Nanobody variants against a putative arsenate reductase-like protein

The nanobody covered a loop of the target, a bacterial putative arsenate reductase-like protein, along with the edge of an adjoining helix. This surface offered exposed backbone and a mix of aromatic, aliphatic and acidic side chains. All structures and effects on binding were computed predictions, not measurements.

Target sequence: MNIQIIGTKKCNDTKKAERFFKERGIKFHFKDLTEKGLTKGELDNIIRKISLDDLLDKEGKQYKKRNLEYMVYDIEEELLNDPLLLKTPIVRNGNDVTLGYQPDIWKKWISE

Starting binder: EVQLVESGGGLVQPGGSLRLSCAASGFILEDYHMSWVRQAPGKGLEWIGRITPDGSTEYNPSLESLVTISRDNSKNTLYLQMNSLRAEDTATYYCARDTNPDGPRNHLSDFDVWGQGTTVTVSS

The predicted pose of the binder on its target:
């Protein structure tokens, strides 16, 4: 089991994900999107399971601040260059990945 | 073979009006959703509006009072009428063919054909 949690410290669902694994004694690596974004390789692996459009947080502050609803852009390029556009948390377990708060899926990972 | 060619750009004074044209070749314009998009110097691509095959239009709310999109099917030509122009409307204006009208109107990959653009400069 190789858990990575990708998010921000101010995201409630990211905090819930951290608590979920911490309470169960499971080690994880945290990537803070306010410090470092996704590499091309990380994004490529994530989008094998989750579409680019699903990763884009159209309800988020950064999306609204940049007025992206009325701009024309490349989604992959924007997510790589502006990681605060990503929905959080992204939780990875090897090749498996979840988006958002998904405790039922994480419980299945633990029982296996 | 498929082409879009914009024309009608130029220098215009603030408060002025301008009509841009977009001539299509290699396809029937009426069969597609068509958009106008602009890019001010140093800025991103801003969606202006679109016209559907049935002639309905939708606009960027910030520009809605300033622009009108129309089409002449007999000439296979799309138009953008712009009024009350301001310095911030200085940009290169593009027409583009939309292949995914049910998806987000603003994903670059959904526009498969672009013109080379026509430049509008609004200056006193």

Numbering ran sequentially along each chain, without an antibody scheme. Binder framework residues L45 and W47 made backbone hydrogen bonds with target V72 and Y70, respectively. The binder's third hypervariable loop, CDR3, met the same stretch through positions 105 to 108 and F111. Each variant was built on and compared with the baseline, the best design up to that point.

1. R105E/N106S/F111S yielded a binder predicted to grip the target far less firmly than the starting design. Binder R105 had formed a salt bridge with target E69, N106 had hydrogen-bonded to the target loop's backbone, and F111 had rested against target V72. The variant could not be placed reliably. Charge repulsion and lost nonpolar surface were plausible causes, but could not be separated.

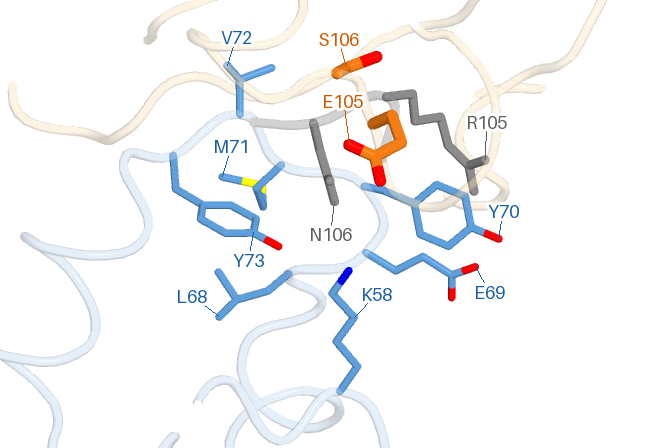
N106S and R105E near target E69, Y70 and Y73, with old side chains gray, new ones orange and target residues blue. The close-ups each come from a single predicted structure, whose polar contacts are dashed; the text follows the consensus of the predictions, so the two can differ.

2. The modelled interaction of the N106M variant kept about the strength of the baseline, which stayed in place. Methionine gave up hydrogen bonds to the backbone of target L68 and E69 and lay against Y70, M71 and Y73, retaining the backbone bond with Y73. Added packing may have offset the lost polar contacts.

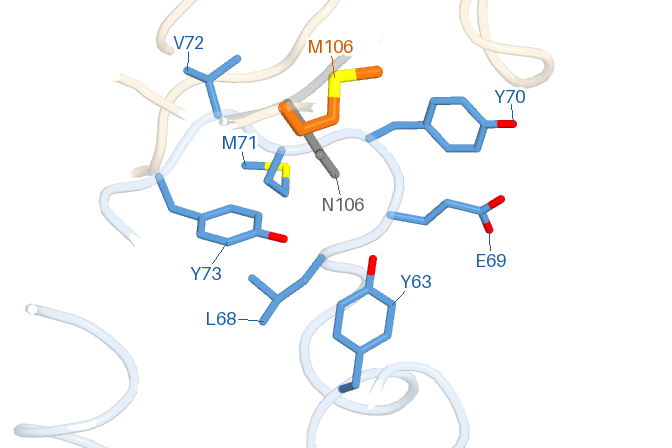
N106M beside target L68, E69, Y70, M71 and Y73.

3. In short, the prediction for N106I/H107I was much worse. Both original residues had touched target Y73, and binder H107 had also reached target I75. No dependable binding arrangement emerged for the variant. Adjacent beta-branched residues may have distorted CDR3, though neither change was tested alone.

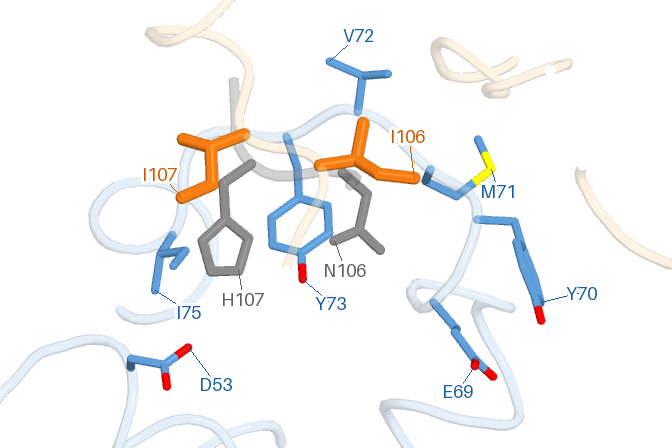
N106I/H107I near target E69, Y73 and I75.

4. With H107Y, the binder was expected to bind more tightly, and this variant became the baseline. Tyrosine preserved histidine's contacts with target Y73 and I75, extended to D53 and L56, and hydrogen-bonded to D53. Its longer aromatic side chain apparently spanned the nonpolar patch while delivering a hydroxyl to the acidic residue beyond it.

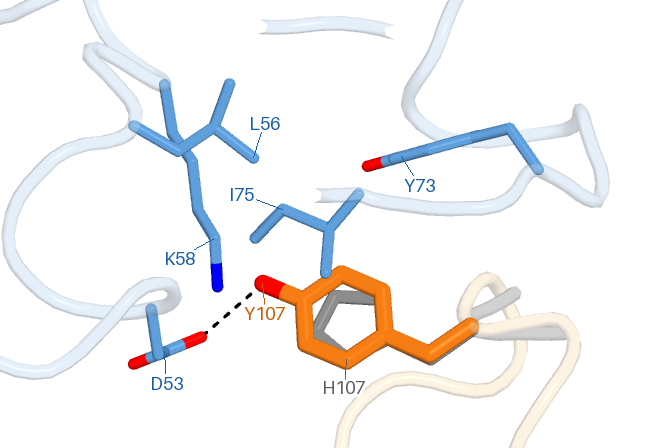
H107Y among target D53, L56, Y73 and I75.

5. E30S/P104R/N106L gave a firmer predicted grip, and all three changes were carried forward. Binder position 30, in CDR1, had no stable target contact before or after. P104 had only grazed target D53 and K58, and arginine found no lasting partner. Leucine at 106 traded asparagine's side-chain hydrogen bonds for packing against target Y70, M71 and V72. That exchange may have helped, but its share of the gain was not isolated.

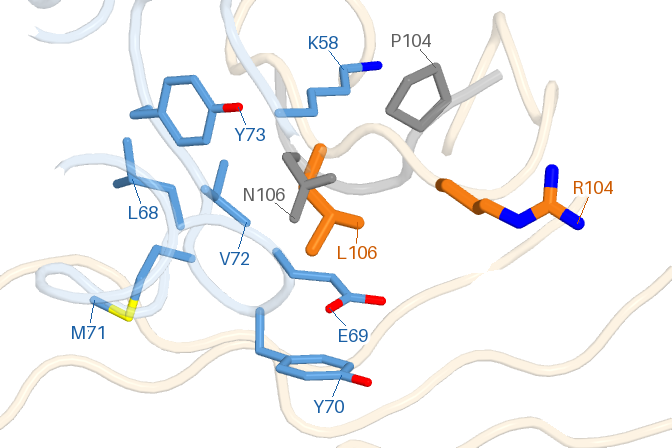
N106L and P104R near target K58, Y70, M71 and V72.

6. The computed interaction of Y32D/L106F/D110S lost strength against the baseline. Binder positions 32 and 110 had no persistent target contact in either form. Phenylalanine at 106 touched target E69 in place of M71, keeping Y70 and V72. Either a poorer fit of the ring or an indirect effect on the binder's loops could have been responsible.

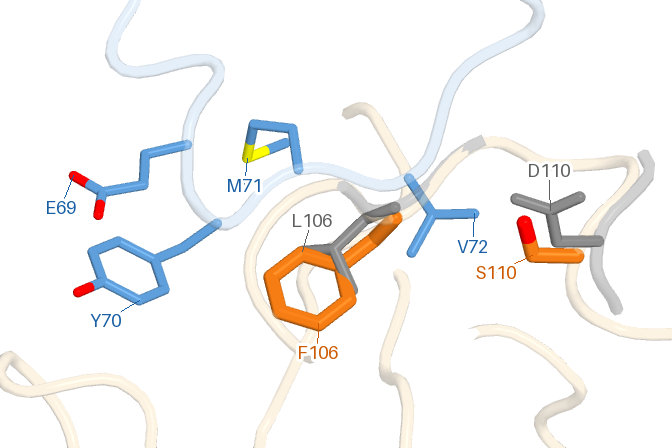
L106F and D110S with target E69, Y70, M71 and V72.

7. The predicted effect of F111L was essentially neutral, and the baseline kept phenylalanine. Both side chains leaned on target V72, suggesting that this nonpolar contact did not require an aromatic ring.

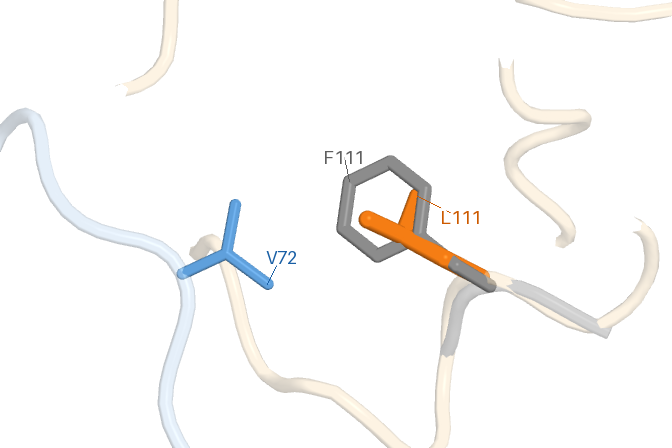
F111L beside target V72.

8. With Y107N, binding was expected to be far weaker. Asparagine touched target I75 and hydrogen-bonded to its backbone, but lost tyrosine's contacts with D53, L56 and Y73. The short amide seemed unable to cover the patch, and its new hydrogen bond did not compensate.

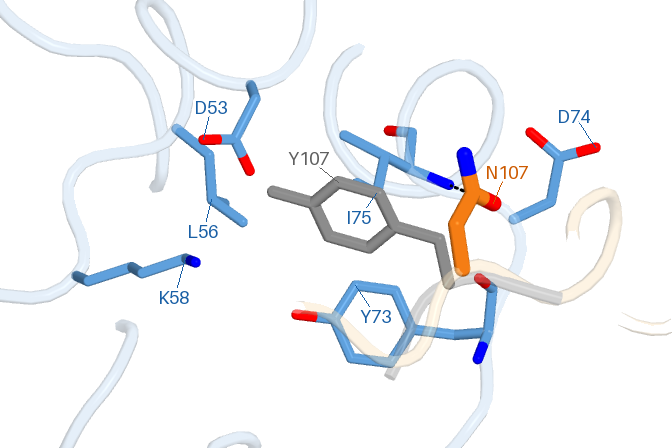
Y107N among target D53, L56, Y73 and I75.

9. L106F/F111I produced a binder modelled to hold the target much less firmly. Phenylalanine at 106 gained target E69 but lost Y70 and M71, while isoleucine at 111 scarcely reached V72. Both replacements were hydrophobic, so the loss probably reflected side-chain shape at one or both sites.

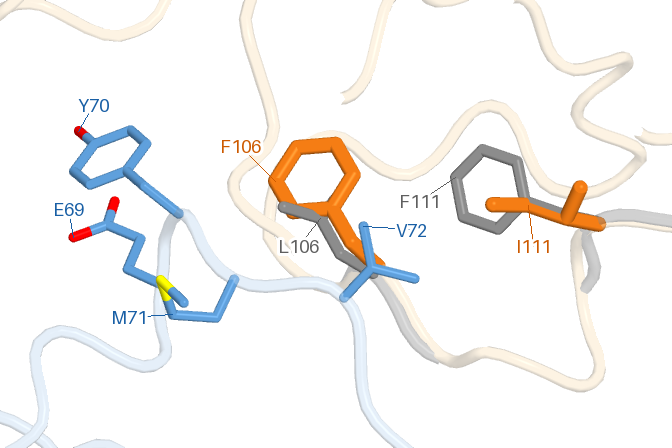
L106F/F111I near target E69, Y70, M71 and V72.

10. The predicted interaction of the Y107D variant weakened greatly. Of tyrosine's target partners, aspartate retained only I75. Elsewhere, binder R105 gained contact with target I75, and binder framework residue W114 lost target V72. Besides removing the ring, the change introduced a negative charge that target D53 may have repelled.

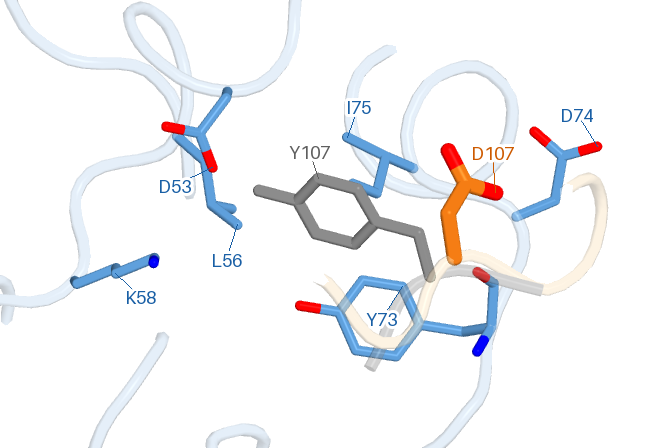
Y107D near target D53, L56, Y73 and I75.

11. The computed verdict on Y107L/F111M was far worse. Leucine still met target Y73 and I75, but no longer reached L56 or bonded to D53. Methionine at 111 maintained the contact with target V72. The visible losses therefore pointed to position 107, although a cost from methionine could not be excluded.

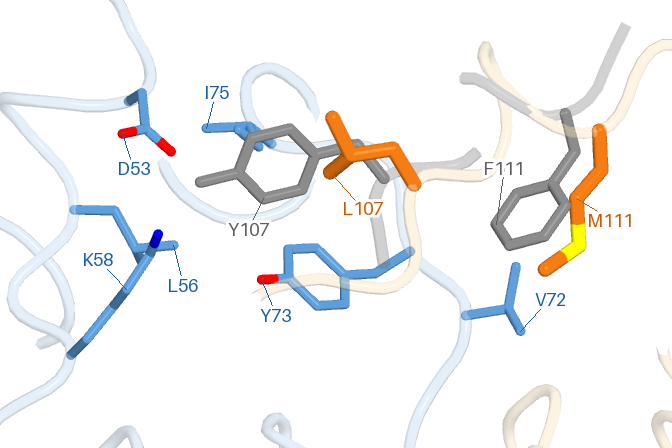
Y107L/F111M with target D53, V72, Y73 and I75.

12. With Y107K/L108Y, the binder was expected to bind much less tightly. Lysine formed a salt bridge with target D53 but lost L56 and Y73. Tyrosine at 108 kept the backbone bond with target Y73 and lost D74. Binder R105 also came against target D53 and close to the like-charged K58. The new charge pair apparently could not offset these disturbances.

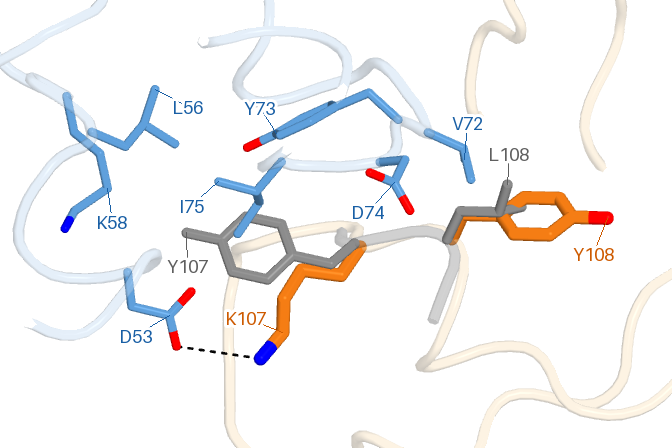
Y107K/L108Y among target D53, K58, Y73 and D74.

13. R105T/L106K yielded a binder predicted to grip more firmly, and it became the baseline. Binder R105, by then paired with target D53, gave way to a threonine resting against target K58. Lysine at 106 lost leucine's packing with target Y70 and M71 but hydrogen-bonded to the E69 backbone, keeping the V72 contact and the Y73 backbone bond. Removing a positive charge near K58 or adding one near E69 may have helped.

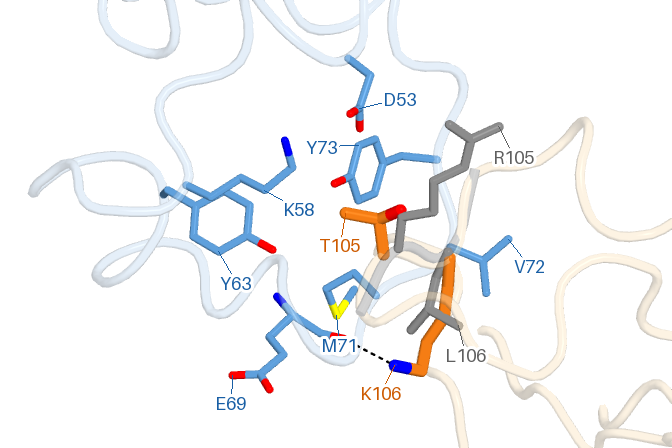
R105T/L106K near target D53, K58, E69 and V72.

14. The modelled interaction of Y107R/L108I lost a great deal of strength. Arginine touched only target I75, abandoning D53, L56 and Y73. Isoleucine at 108 kept leucine's contacts and added packing with target V72 and Y73, while binder T105 switched from packing to hydrogen bonding with target K58. Loss of the tyrosine seemed the likelier cause.

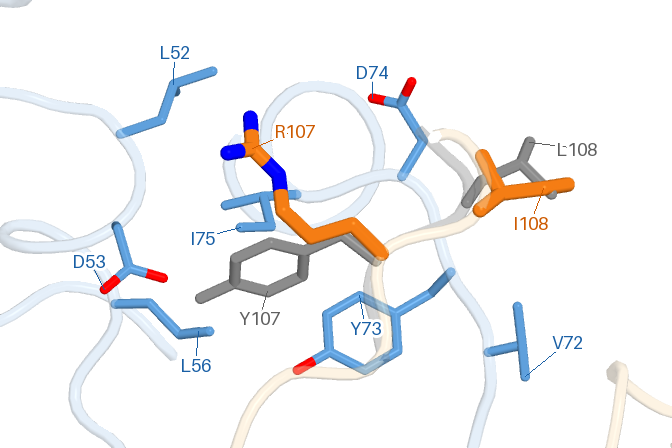
Y107R/L108I beside target D53, L56, Y73, D74 and I75.

15. In a word, the prediction for K106N was worse. Like lysine, asparagine bonded to the backbone of target E69 and Y73 and touched V72, so the contacts did not explain the difference. Longer-range attraction between lysine and the acidic E69 was one possibility.

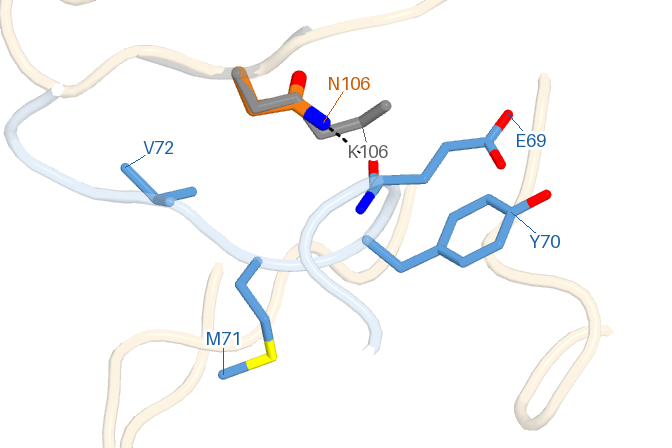
K106N beside target E69, Y70, M71 and V72.

16. With Y107W/F111I, much looser binding was expected. Tryptophan lay against target D53, Y73 and I75, but lacked the D53 hydrogen bond and the L56 contact. Isoleucine again only brushed target V72, and binder T105 lost target K58. A larger ring did not reproduce tyrosine's contacts, though either change could have driven the decline.

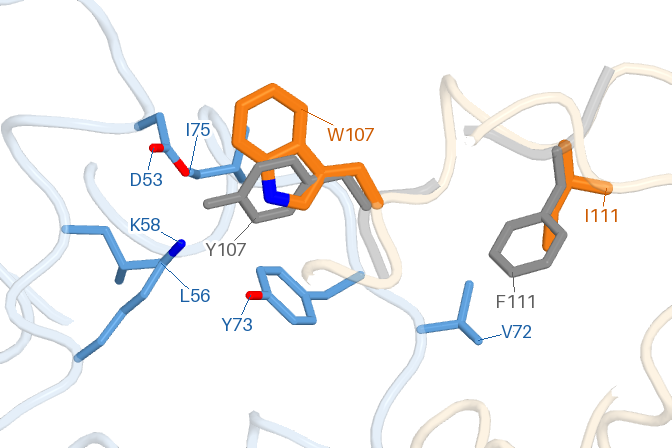
Y107W/F111I among target D53, L56, V72, Y73 and I75.

17. K106H/F111W gave a weaker predicted hold than the baseline. Histidine kept lysine's contacts and added target Y70 and M71, while tryptophan still met target V72. The contacts left the result unexplained, but reduced positive charge at 106 or excess bulk at 111 might have mattered.

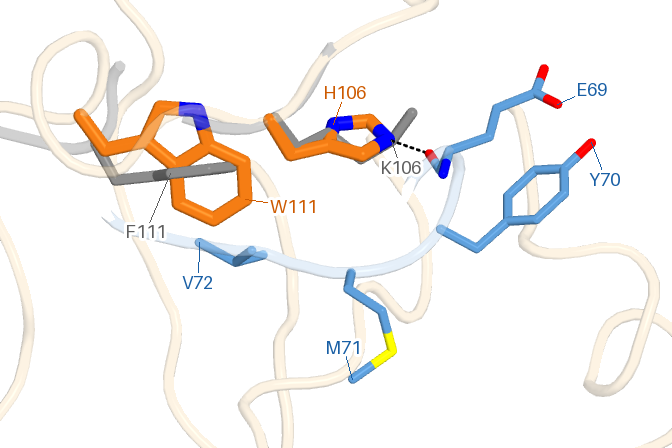
K106H/F111W near target E69, Y70, M71 and V72.

18. The computed interaction of L108M/F111M fell below that of the baseline. Methionine at 108 retained the backbone bond with target Y73, but its packing shifted from D74 to V72 and Y73. Position 111 stayed against target V72. The more flexible side chains may have been costlier to fix in place.

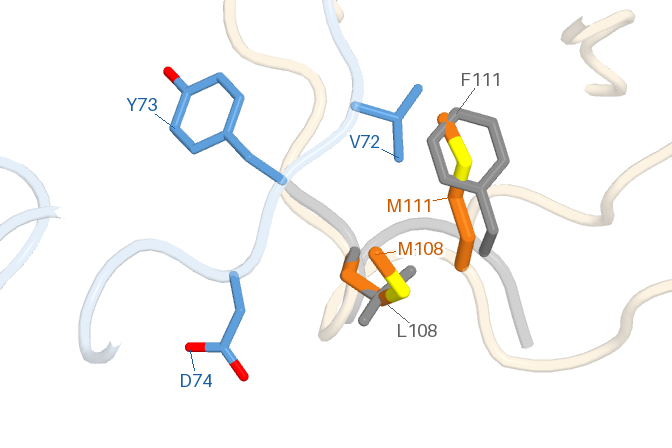
L108M/F111M beside target V72, Y73 and D74.

The best design overall was variant 13, which carried E30S/P104R/R105T/N106K/H107Y relative to the start. It was predicted to bind far better than the starting binder, with a confidently modelled interface.

Final binder: EVQLVESGGGLVQPGGSLRLSCAASGFILSDYHMSWVRQAPGKGLEWIGRITPDGSTEYNPSLESLVTISRDNSKNTLYLQMNSLRAEDTATYYCARDTNPDGRTKYLSDFDVWGQGTTVTVSS

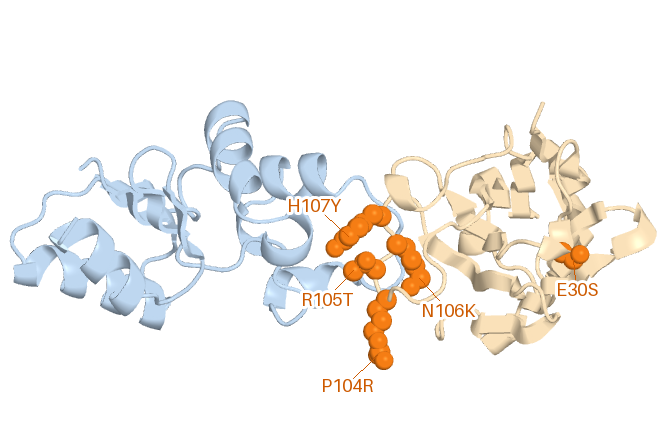
The whole final complex, with the target pale blue, the binder pale orange and side chains that differ from the start as orange spheres.

The predictions favored a binder that paired with the target loop's backbone, through binder W47 to target Y70, L45 to V72, and positions 106 and 108 to Y73. Binder V37, L45, F111 and W114 supplied nonpolar surface around target V72. The clearest preference was for tyrosine at binder 107, which covered target L56, Y73 and I75 while hydrogen-bonding to D53. Histidine was predicted to be weaker there, and every variant that replaced the tyrosine fared far worse.

Binder position 106 was more tolerant, with lysine favored over asparagine when threonine occupied 105. Leucine remained the choice at 108, although its alternatives were only tested alongside other changes. Position 111 accepted phenylalanine or leucine. The predictions argued against short polar or acidic side chains at 107 and, less conclusively, against phenylalanine at 106 and serine, isoleucine, methionine or tryptophan at 111.